Changes to a minibinder against a DUF488 domain-containing protein

The target was a DUF488 domain-containing protein.

Target sequence: MNIYTIGFSGKTAEEFFTTLRKHNVKKLIDIRLNNKSQLAGFTNIKHLPYFLKLHNIEYMYLPIFAPTKELLYSYDKKKIDWEDYEKIFLQILEKRKILEKVKIEDFDNAVLLCSEPTAEKCHRRLTAEYLKENFPEKEIKIIHL

Starting binder: MTPEERLKDVVKRAKKEYKKIKKEFPDDEEKRDLEFLKRMSKYAIEFAKIYYESRDDIYDWLEKNGYFEKYPGYPLSEQFENAVEELLEQ

Predicted structure:
Amino acid sequence: MNIYTIGFSGKTAEEFFTTLRKHNVKKLIDIRLNNKSQLAGFTNIKHLPYFLKLHNIEYMYLPIFAPTKELLYSYDKKKIDWEDYEKIFLQILEKRKILEKVKIEDFDNAVLLCSEPTAEKCHRRLTAEYLKENFPEKEIKIIHL
Amino acid sequence: MTPEERLKDVVKRAKKEYKKIKKEFPDDEEKRDLEFLKRMSKYAIEFAKIYYESRDDIYDWLEKNGYFEKYPGYPLSEQFENAVEELLEQ
């Protein structure tokens, strides 16, 4: 089973959708706390589902995977480092009982969306790794775009 | 150029187009949003490159200018986007 991740920042719409089509992505799962972007425009909730439909890609919004405002604020104010952010984010997923609320099959050939250009310091990587660790029988391959 | 100088340079070039679009479509939000998407995308890419190439300097700039207090709880990139929009509005 392949689970993809992608960030929209710094990409043109052409780069973004061409990348998704190149990998035969069937579903985009939006895990952003805020799904509005004034500067990029094409990922705003007003536009993104329509553009995905033109490429035969389903849109799904799963904010249950989003960080809390408190976590982001603490990280933004440098009260915690990235290592602490990772630990706290994973605790939030556990407290939300994610594994009882999702069907792992929904993530097959799906792409997790956030704003960061790379996955290294983004909750999309943590989410993908969490799913992989908890569904070892699915032999999940994580692909960061 | 410094990251702040790069930011000001892109704002200067983008502001003309930003204000022109708002003037052309003052009451039609849908059309205005589509024109922003069409005509401002190249500047959005330049802003993103500044942010990710100079993240620490942009962090300090956002903090110094009070954007963390103004937009509490937002991801850092979104605080930057809000700051850029404010500069374009000036």
């Amino acid at each position: 089973m392949n689970i993809y991740t992608i960030g929209f920042s710094g990409k043109t719409a052409e780069e973004f959708f061409t990348t998704l089509r190149k990998h035969n992505v069937k579903k985009l799962i939006d895990i952003r706390l805020n799904n509005k972007s004034q500067l990029a425009g094409f990922t705003n909730i007003k536009h993104l589902p329509y553009f995905l439909k033109l490429h035969n890609i389903e849109y799904m919004y799963l904010p249950i995977f989003a960080p809390t405002k408190e976590l982001l604020y603490s990280y933004d104010k440098k009260k915690i480092d990235w290592e602490d952010y990772e630990k706290i984010f994973l605790q939030i997923l556990e407290k939300r009982k994610i594994l009882e609320k999702v069907k792992i099959e929904d993530f097959d050939n799906a792409v997790l969306l956030c704003s960061e250009p790379t996955a290294e310091k983004c909750h999309r990587r943590l989410t993908a790794e969490y799913l992989k660790e908890n569904f070892p029988e699915k032999e999940i391959k994580i692909i960061h775009l | 150029m410094t990251p702040e100088e790069r930011l000001k340079d892109v704002v200067k070039r983008a502001k003309k187009e930003y204000k022109k679009i708002k003037k052309e479509f003052p009451d039609d939000e849908e059309k205005r949003d589509l024109e922003f998407l069409k005509r401002m995308s190249k500047y959005a890419i330049e802003f993103a490159k500044i942010y990710y190439e100079s993240r620490d300097d942009i962090y300090d700039w956002l903090e110094k200018n009070g954007y963390f207090e103004k937009y509490p709880g937002y991801p850092l990139s979104e605080q930057f986007e809000n700051a850029v929009e404010e500069l374009l509005e000036q």

All structures and outcomes below were computed, and none was measured in an experiment.

Step 1 set E81D against the starting design, and the predicted binding advantage went to the start. Binder Glu81, in helix 4, had hydrogen-bonded to target Ser37 and rested against target Leu39. Aspartate kept the charge but was one carbon shorter, which may have mattered in this arrangement. The variant could not be placed reliably on the target and was dropped.

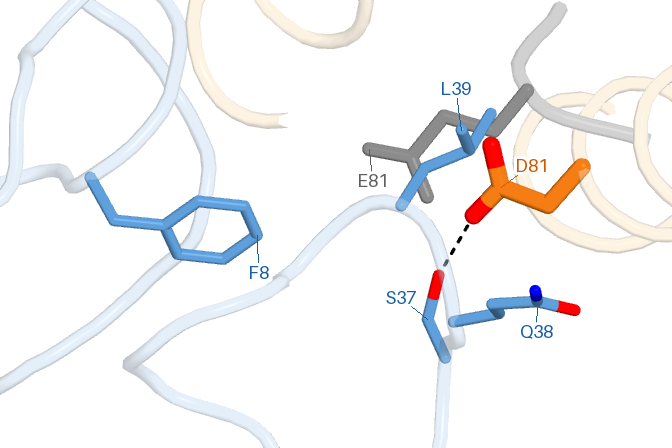
E81D near target Ser37, Gln38 and Leu39, with the old side chain gray, the new one orange and target residues blue. Each close-up shows one of several predicted models, with close polar atoms joined by dashes; the description keeps to bonds found in a majority of the models.

In step 2 the binder took on E85M, and its engagement with the target was predicted to improve. Binder Glu85, in helix 4, had only grazed target Gln38, whereas methionine packed against it, suggesting that a flexible nonpolar chain fitted better there. Binder Ile45 also reached target Lys11, while binder Glu29 lost its salt bridge to target Lys46. The change was kept.

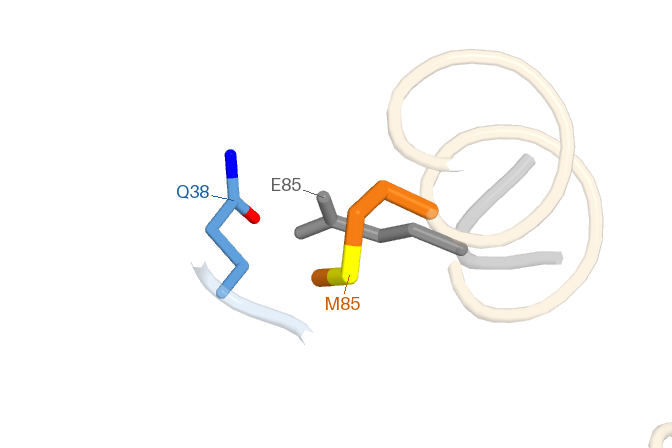
E85M beside target Gln38.

Step 3 tried E81D on this new background, and the variant's predicted affinity sank below the best design so far. Binder Glu81 had lain against target Ser37 and Leu39. Aspartate kept the leucine contact and hydrogen-bonded to the serine, and binder Glu78 gained a hydrogen bond to target Asn34. These contacts did not explain the decline, and the change was discarded.

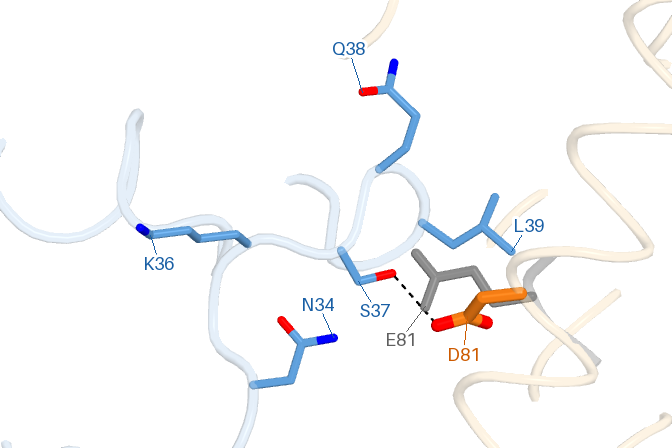
E81D with target Asn34, Ser37 and Leu39.

Step 4 compared D60K, P75A and E81D with the best design so far, which held the advantage in computed binding. Binder position 60 made no lasting contact in either form. Binder Pro75, in a loop, had packed against target Leu72, which alanine only brushed, and binder Asp81 retained target Leu39 but not Ser37. The binder shifted, its Tyr51 gaining a hydrogen bond to target Glu116 while its Tyr52 left target Ser9, Ser115 and Glu116.

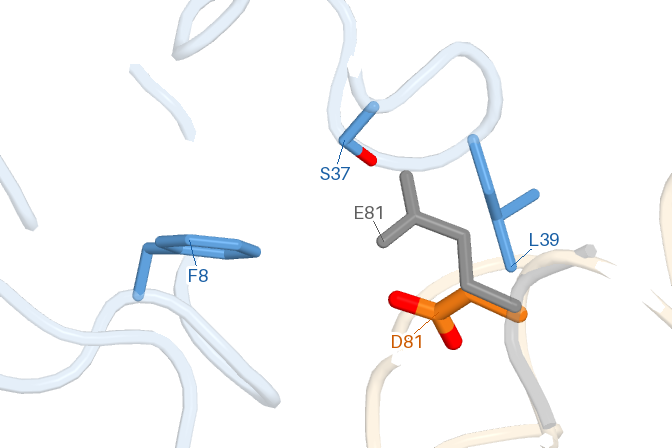
E81D near target Ser37 and Leu39, with the old binder laid onto the new pose.

With L37E, Q79D and E81Q in step 5, engagement was expected to be severely impaired. Binder Leu37, in helix 2, had sat among target Gly41, Phe42, His47 and Phe51, and binder Gln79 had hydrogen-bonded to target Lys77. No dependable bound arrangement emerged. Burying a carboxylate in that largely aromatic patch was a plausible cost, though inseparable from the other changes. None was kept.

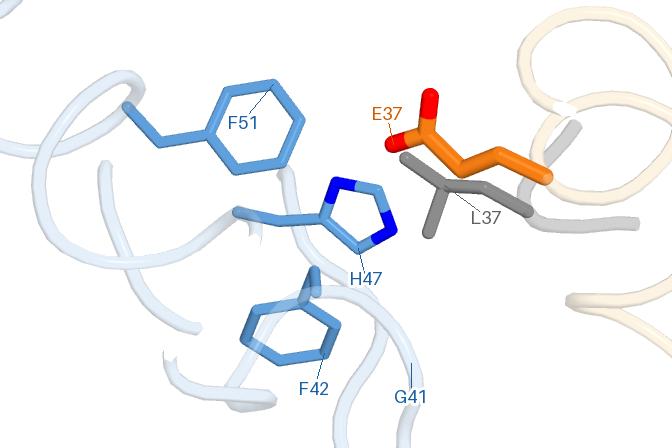
L37E among target Gly41, Phe42, His47 and Phe51, with the variant laid onto the earlier design's pose.

The step 6 variant carried D56Y, F68G and E78F, and its modelled affinity fell far below the best design so far. Binder position 56 traded a salt bridge with target Lys78 for simple packing. Glycine removed the binder ring that had leaned on target Lys77, and binder Phe78 lost the glutamate's contact with target Asn34. A new salt bridge from binder Glu63 to target Lys77 apparently could not compensate, and the set was dropped.

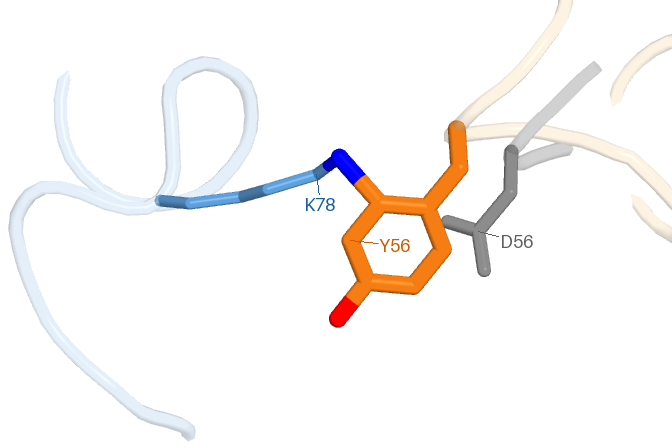
D56Y beside target Lys78.

Step 7 put L37I, Y59K, P75A and E81D up against the best design so far, and predicted binding favored the variant. Binder Ile37 stayed on target Gly41, Phe42 and Phe51 but left His47. In helix 3, binder Tyr59 had touched target Lys77; lysine instead hydrogen-bonded to the backbone of target Tyr75 and lay along target Asp76 and Lys78, perhaps helped by the aspartate's opposite charge. The binder moved, bringing its Glu29 to target Lys46 and its Asp33 to target His47. P75A and E81D thinned their contacts as in step 4. No change could be credited alone, and all four were carried forward.

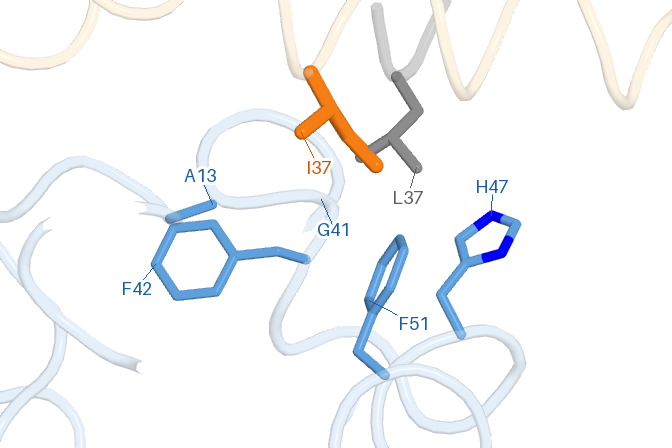
L37I among target Gly41, Phe42, His47 and Phe51.

When the binder took on F36M, Y51V, G73S and D81E in step 8, its predicted engagement was greatly weakened. Binder Phe36 and Asp81 had both touched target Leu39, binder Tyr51 had hydrogen-bonded to target Glu116, and the backbone of binder Gly73 had bonded to target Asn34. Valine could not replace the tyrosine hydroxyl, but the variant's placement was too uncertain to assign a cause. It was set aside.

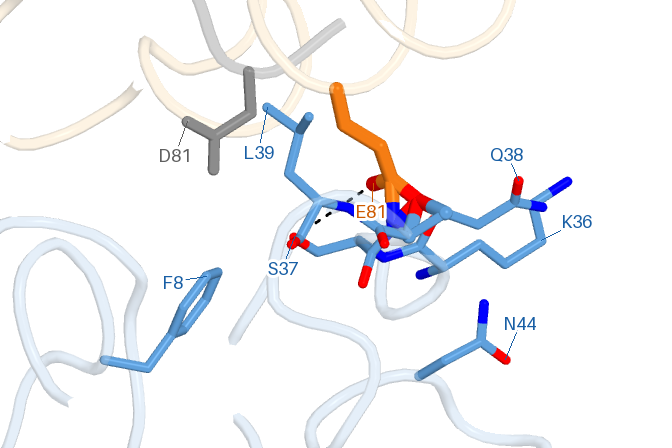
D81E near target Ser37, Gln38 and Leu39.

In step 9, the K38F variant's computed affinity stayed about level with the best design so far. Neither lysine nor phenylalanine at this helix 2 position held a consistent contact with the target, which probably explained why such different chemistry mattered so little. Binder Lys38 remained.

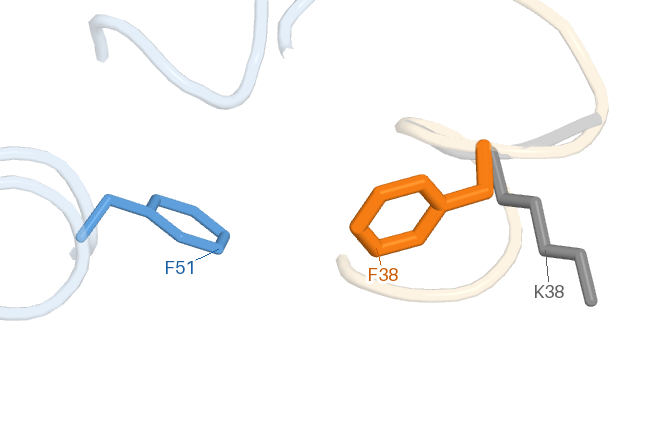
K38F near target Phe51.

Step 10 weighed I37M, I45D, F68I and D81L against the best design so far, which kept a large predicted binding advantage. Binder Ile45 had covered target Gly10, Lys11 and Thr12, and binder Phe68 had spanned target Tyr73, Asp76 and Lys77. The variant gave no trustworthy complex. Adding charge at the first site or removing the ring at the second could have disrupted packing, as could the changes facing the target's aromatic patch and Leu39.

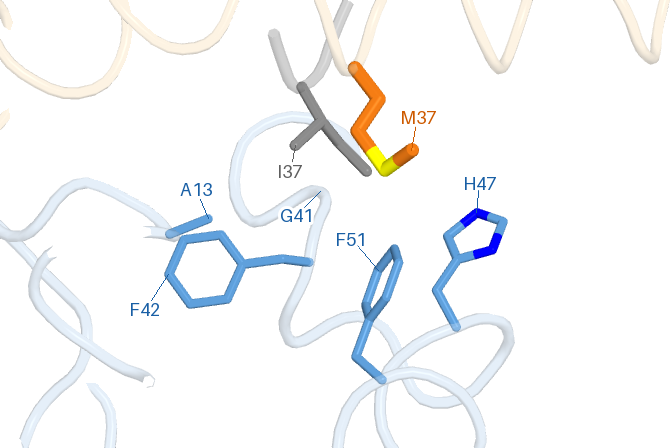
I37M among target Gly41, Phe42 and Phe51.

Given K38F, I45V and L87A in step 11, the binder was expected to engage less well. Binder Phe38 now reached target Phe51, and binder position 87 remained without a stable contact. The smaller binder Val45 held target Lys11 and Thr12 but lost Gly10. Hydrogen bonds from binder Tyr51 to target Glu116 and binder Lys59 to target Tyr75 also disappeared, possibly outweighing the new aromatic contact. The changes were not retained.

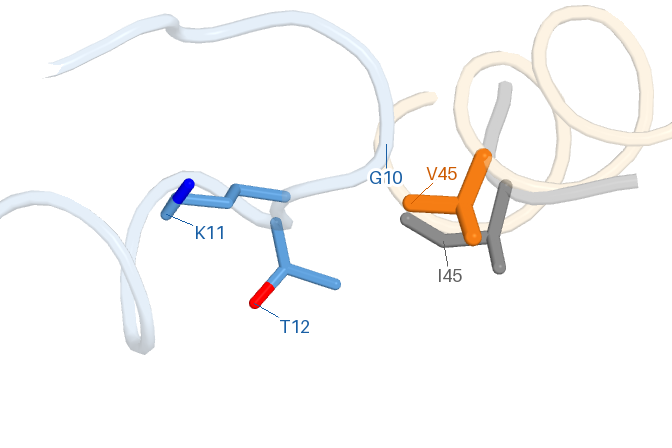
I45V beside target Gly10, Lys11 and Thr12.

Step 12 combined D33Y, F36V, Y51M and E78N, and predicted affinity dropped far below the best design so far. Binder Asp33 had formed a salt bridge with target Lys46, and binder Glu78 another with target Arg32. The changes removed these charges along with binder rings facing target Leu39 and Pro117. Any of those losses might have contributed; the variant had no credible docked position and was abandoned.

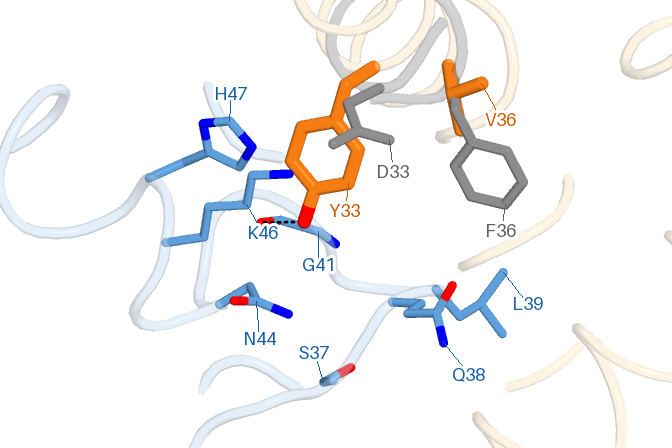
D33Y and F36V near target Leu39, Lys46 and His47.

Step 13 tested I45V alone against the best design so far, and the modelled binding advantage stayed with isoleucine. Binder Ile45 had packed against target Gly10, Lys11 and Thr12, while valine, one carbon smaller, merely skimmed them. Binder Glu78 also lost touch with target Phe8. In this pose, the extra reach seemed useful.

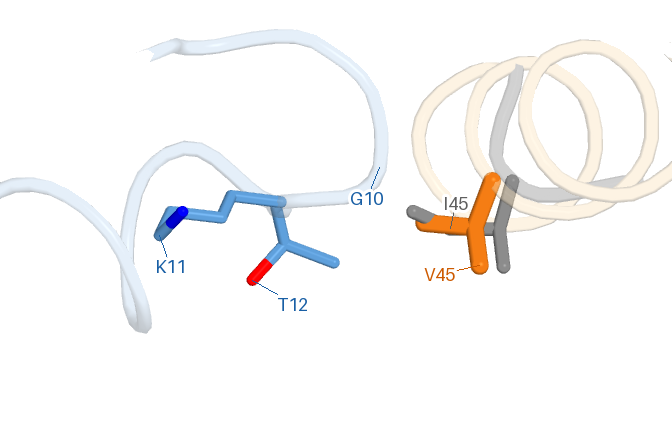
I45V facing target Gly10, Lys11 and Thr12.

After L34P, Y51L, K59Y and L76E in step 14, engagement was predicted to suffer badly. Binder Leu34 had made only glancing contact with target Phe51, as had binder Leu76 with target Asp76 and Glu116. Proline may have distorted helix 2, and glutamate may have been repelled by those acids. The hydrogen-bonding side chains of binder Tyr51 and Lys59 were also replaced. No reliable complex was available to separate these possibilities, and nothing was kept.

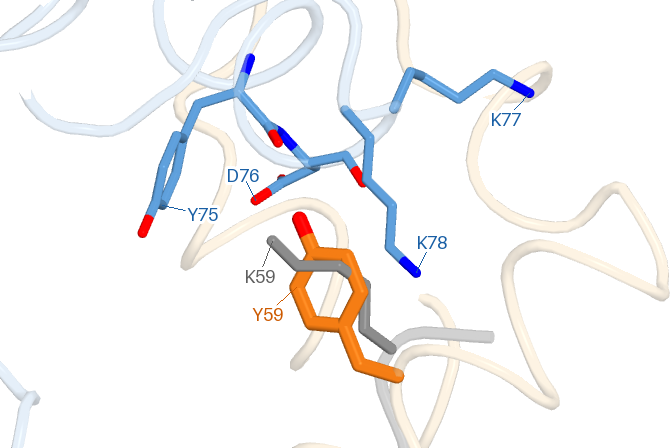
K59Y near target Tyr75, Asp76, Lys77 and Lys78, with the variant laid onto the earlier design's pose.

In step 15, the K59F variant's expected affinity fell below the best design so far. Phenylalanine lay against target Asp76 and Lys77 but could not make the lysine's hydrogen bond to the backbone of target Tyr75. Binder Asp56 replaced binder Asp60 in pairing with target Lys78, and binder Tyr51 lost its bond to target Glu116. Lysine appeared to suit this polar stretch better, and it stayed.

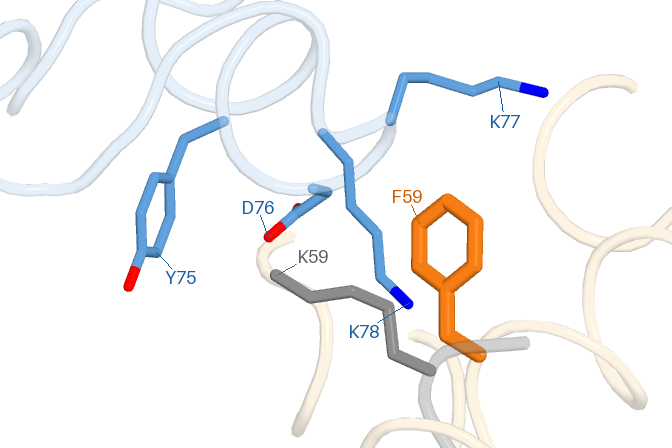
K59F beside target Tyr75, Asp76, Lys77 and Lys78.

Step 16 matched I45V, G73D and F80Y against the best design so far, with the predicted binding advantage going to the variant. The backbone of binder Gly73 had bonded to target Asn34. In a shifted pose, binder Asp73 formed a salt bridge with target Lys69 and a backbone hydrogen bond to target Tyr73. Binder Val45 now sat against target Gly10, Lys11 and Thr12, while binder position 80 still made no persistent contact. Binder Ala48 and Tyr52 met target Ser9, although binder Tyr51 and Lys59 lost their hydrogen bonds. The new charge pair was a plausible contributor but was not tested alone. All three changes were carried forward.

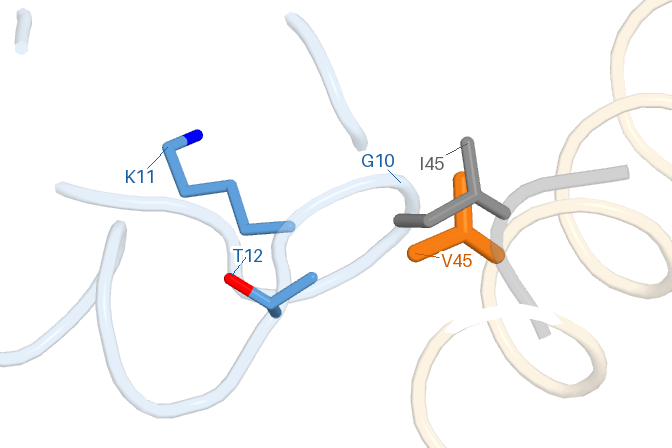
I45V with target Gly10, Lys11 and Thr12.

Taking on D33E, F47W, F68G and Y74R in step 17 sharply impaired the binder's computed engagement. Binder Asp33 had paired with target Lys46, binder Phe47 and Phe68 had rested on target Leu39 and Lys77 respectively, and the backbone of binder Tyr74 had bonded to target Tyr73. The variant could not be positioned with confidence and was discarded. As in steps 6 and 10, replacing binder Phe68 accompanied a large decline, but never in isolation.

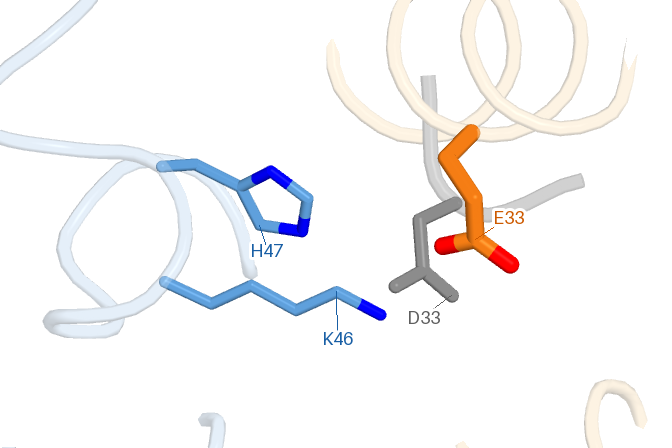
D33E near target Lys46 and His47.

The step 18 variant held F36S, K59Y, A75G and D81S, and its predicted affinity sank below the best design so far. Binder Ser36 lost the ring's contact with target Leu39, and binder Gly75 hardly reached target Leu72. Binder Asp81 had hydrogen-bonded to target Ser37 and the backbone of target Gln38 and Leu39, whereas serine kept only the packing against Leu39. These losses probably outweighed the added contact of binder Tyr59 with target Lys78, and the set was dropped.

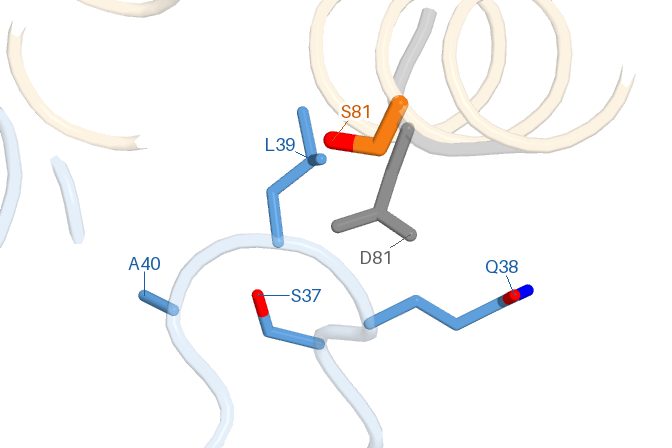
D81S beside target Ser37, Gln38 and Leu39.

The best design overall came from step 16 and was predicted to bind far better than the start, with a confidently modelled interface. It carried L37I, I45V, Y59K, G73D, P75A, F80Y, E81D and E85M.

Final binder: MTPEERLKDVVKRAKKEYKKIKKEFPDDEEKRDLEFIKRMSKYAVEFAKIYYESRDDIKDWLEKNGYFEKYPDYALSEQYDNAVMELLEQ

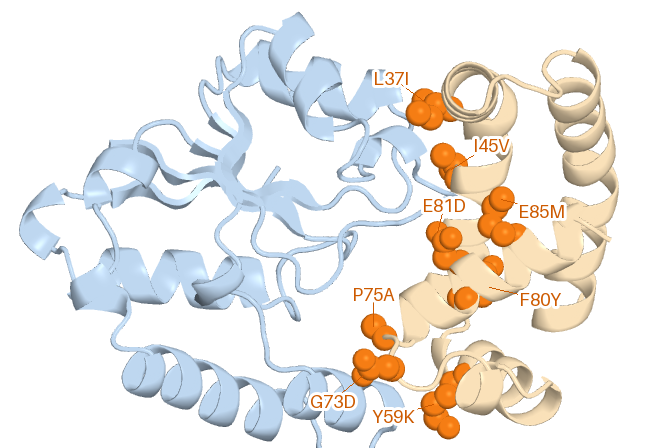
The whole final complex, with the target pale blue, the binder pale orange and side chains that differ from the start as orange spheres.

The predictions favored a nonpolar face on binder helix 2, with leucine or isoleucine at 37 against target Phe42 and Phe51, and a branched hydrophobic residue at 45 against target Gly10 to Thr12. Binder Phe36, Phe47, Val84 and Met85 surrounded target Leu39, and the methionine, which also met target Gln38, was the only change to help on its own.

Around this packing, the favored design matched the target's charges. Binder aspartates at 33, 56 and 73 paired with target Lys46, Lys78 and Lys69 respectively, and binder Arg55 with target Glu116. Binder Tyr52, Glu78 and Asp81 supplied hydrogen bonds to target Ser9, Asn34 and the Ser37 loop. Near target Lys77, the predictions favored keeping binder Phe68 and preferred lysine to phenylalanine at binder position 59.

They disfavored combinations that put acids at hydrophobic binder positions 37, 45 or 76, removed contacting aromatic rings, or placed proline in helix 2. Side-chain length depended on context: E81D and I45V each lowered predicted binding alone, yet each belonged to an improved design when accompanied by other changes and a shifted pose.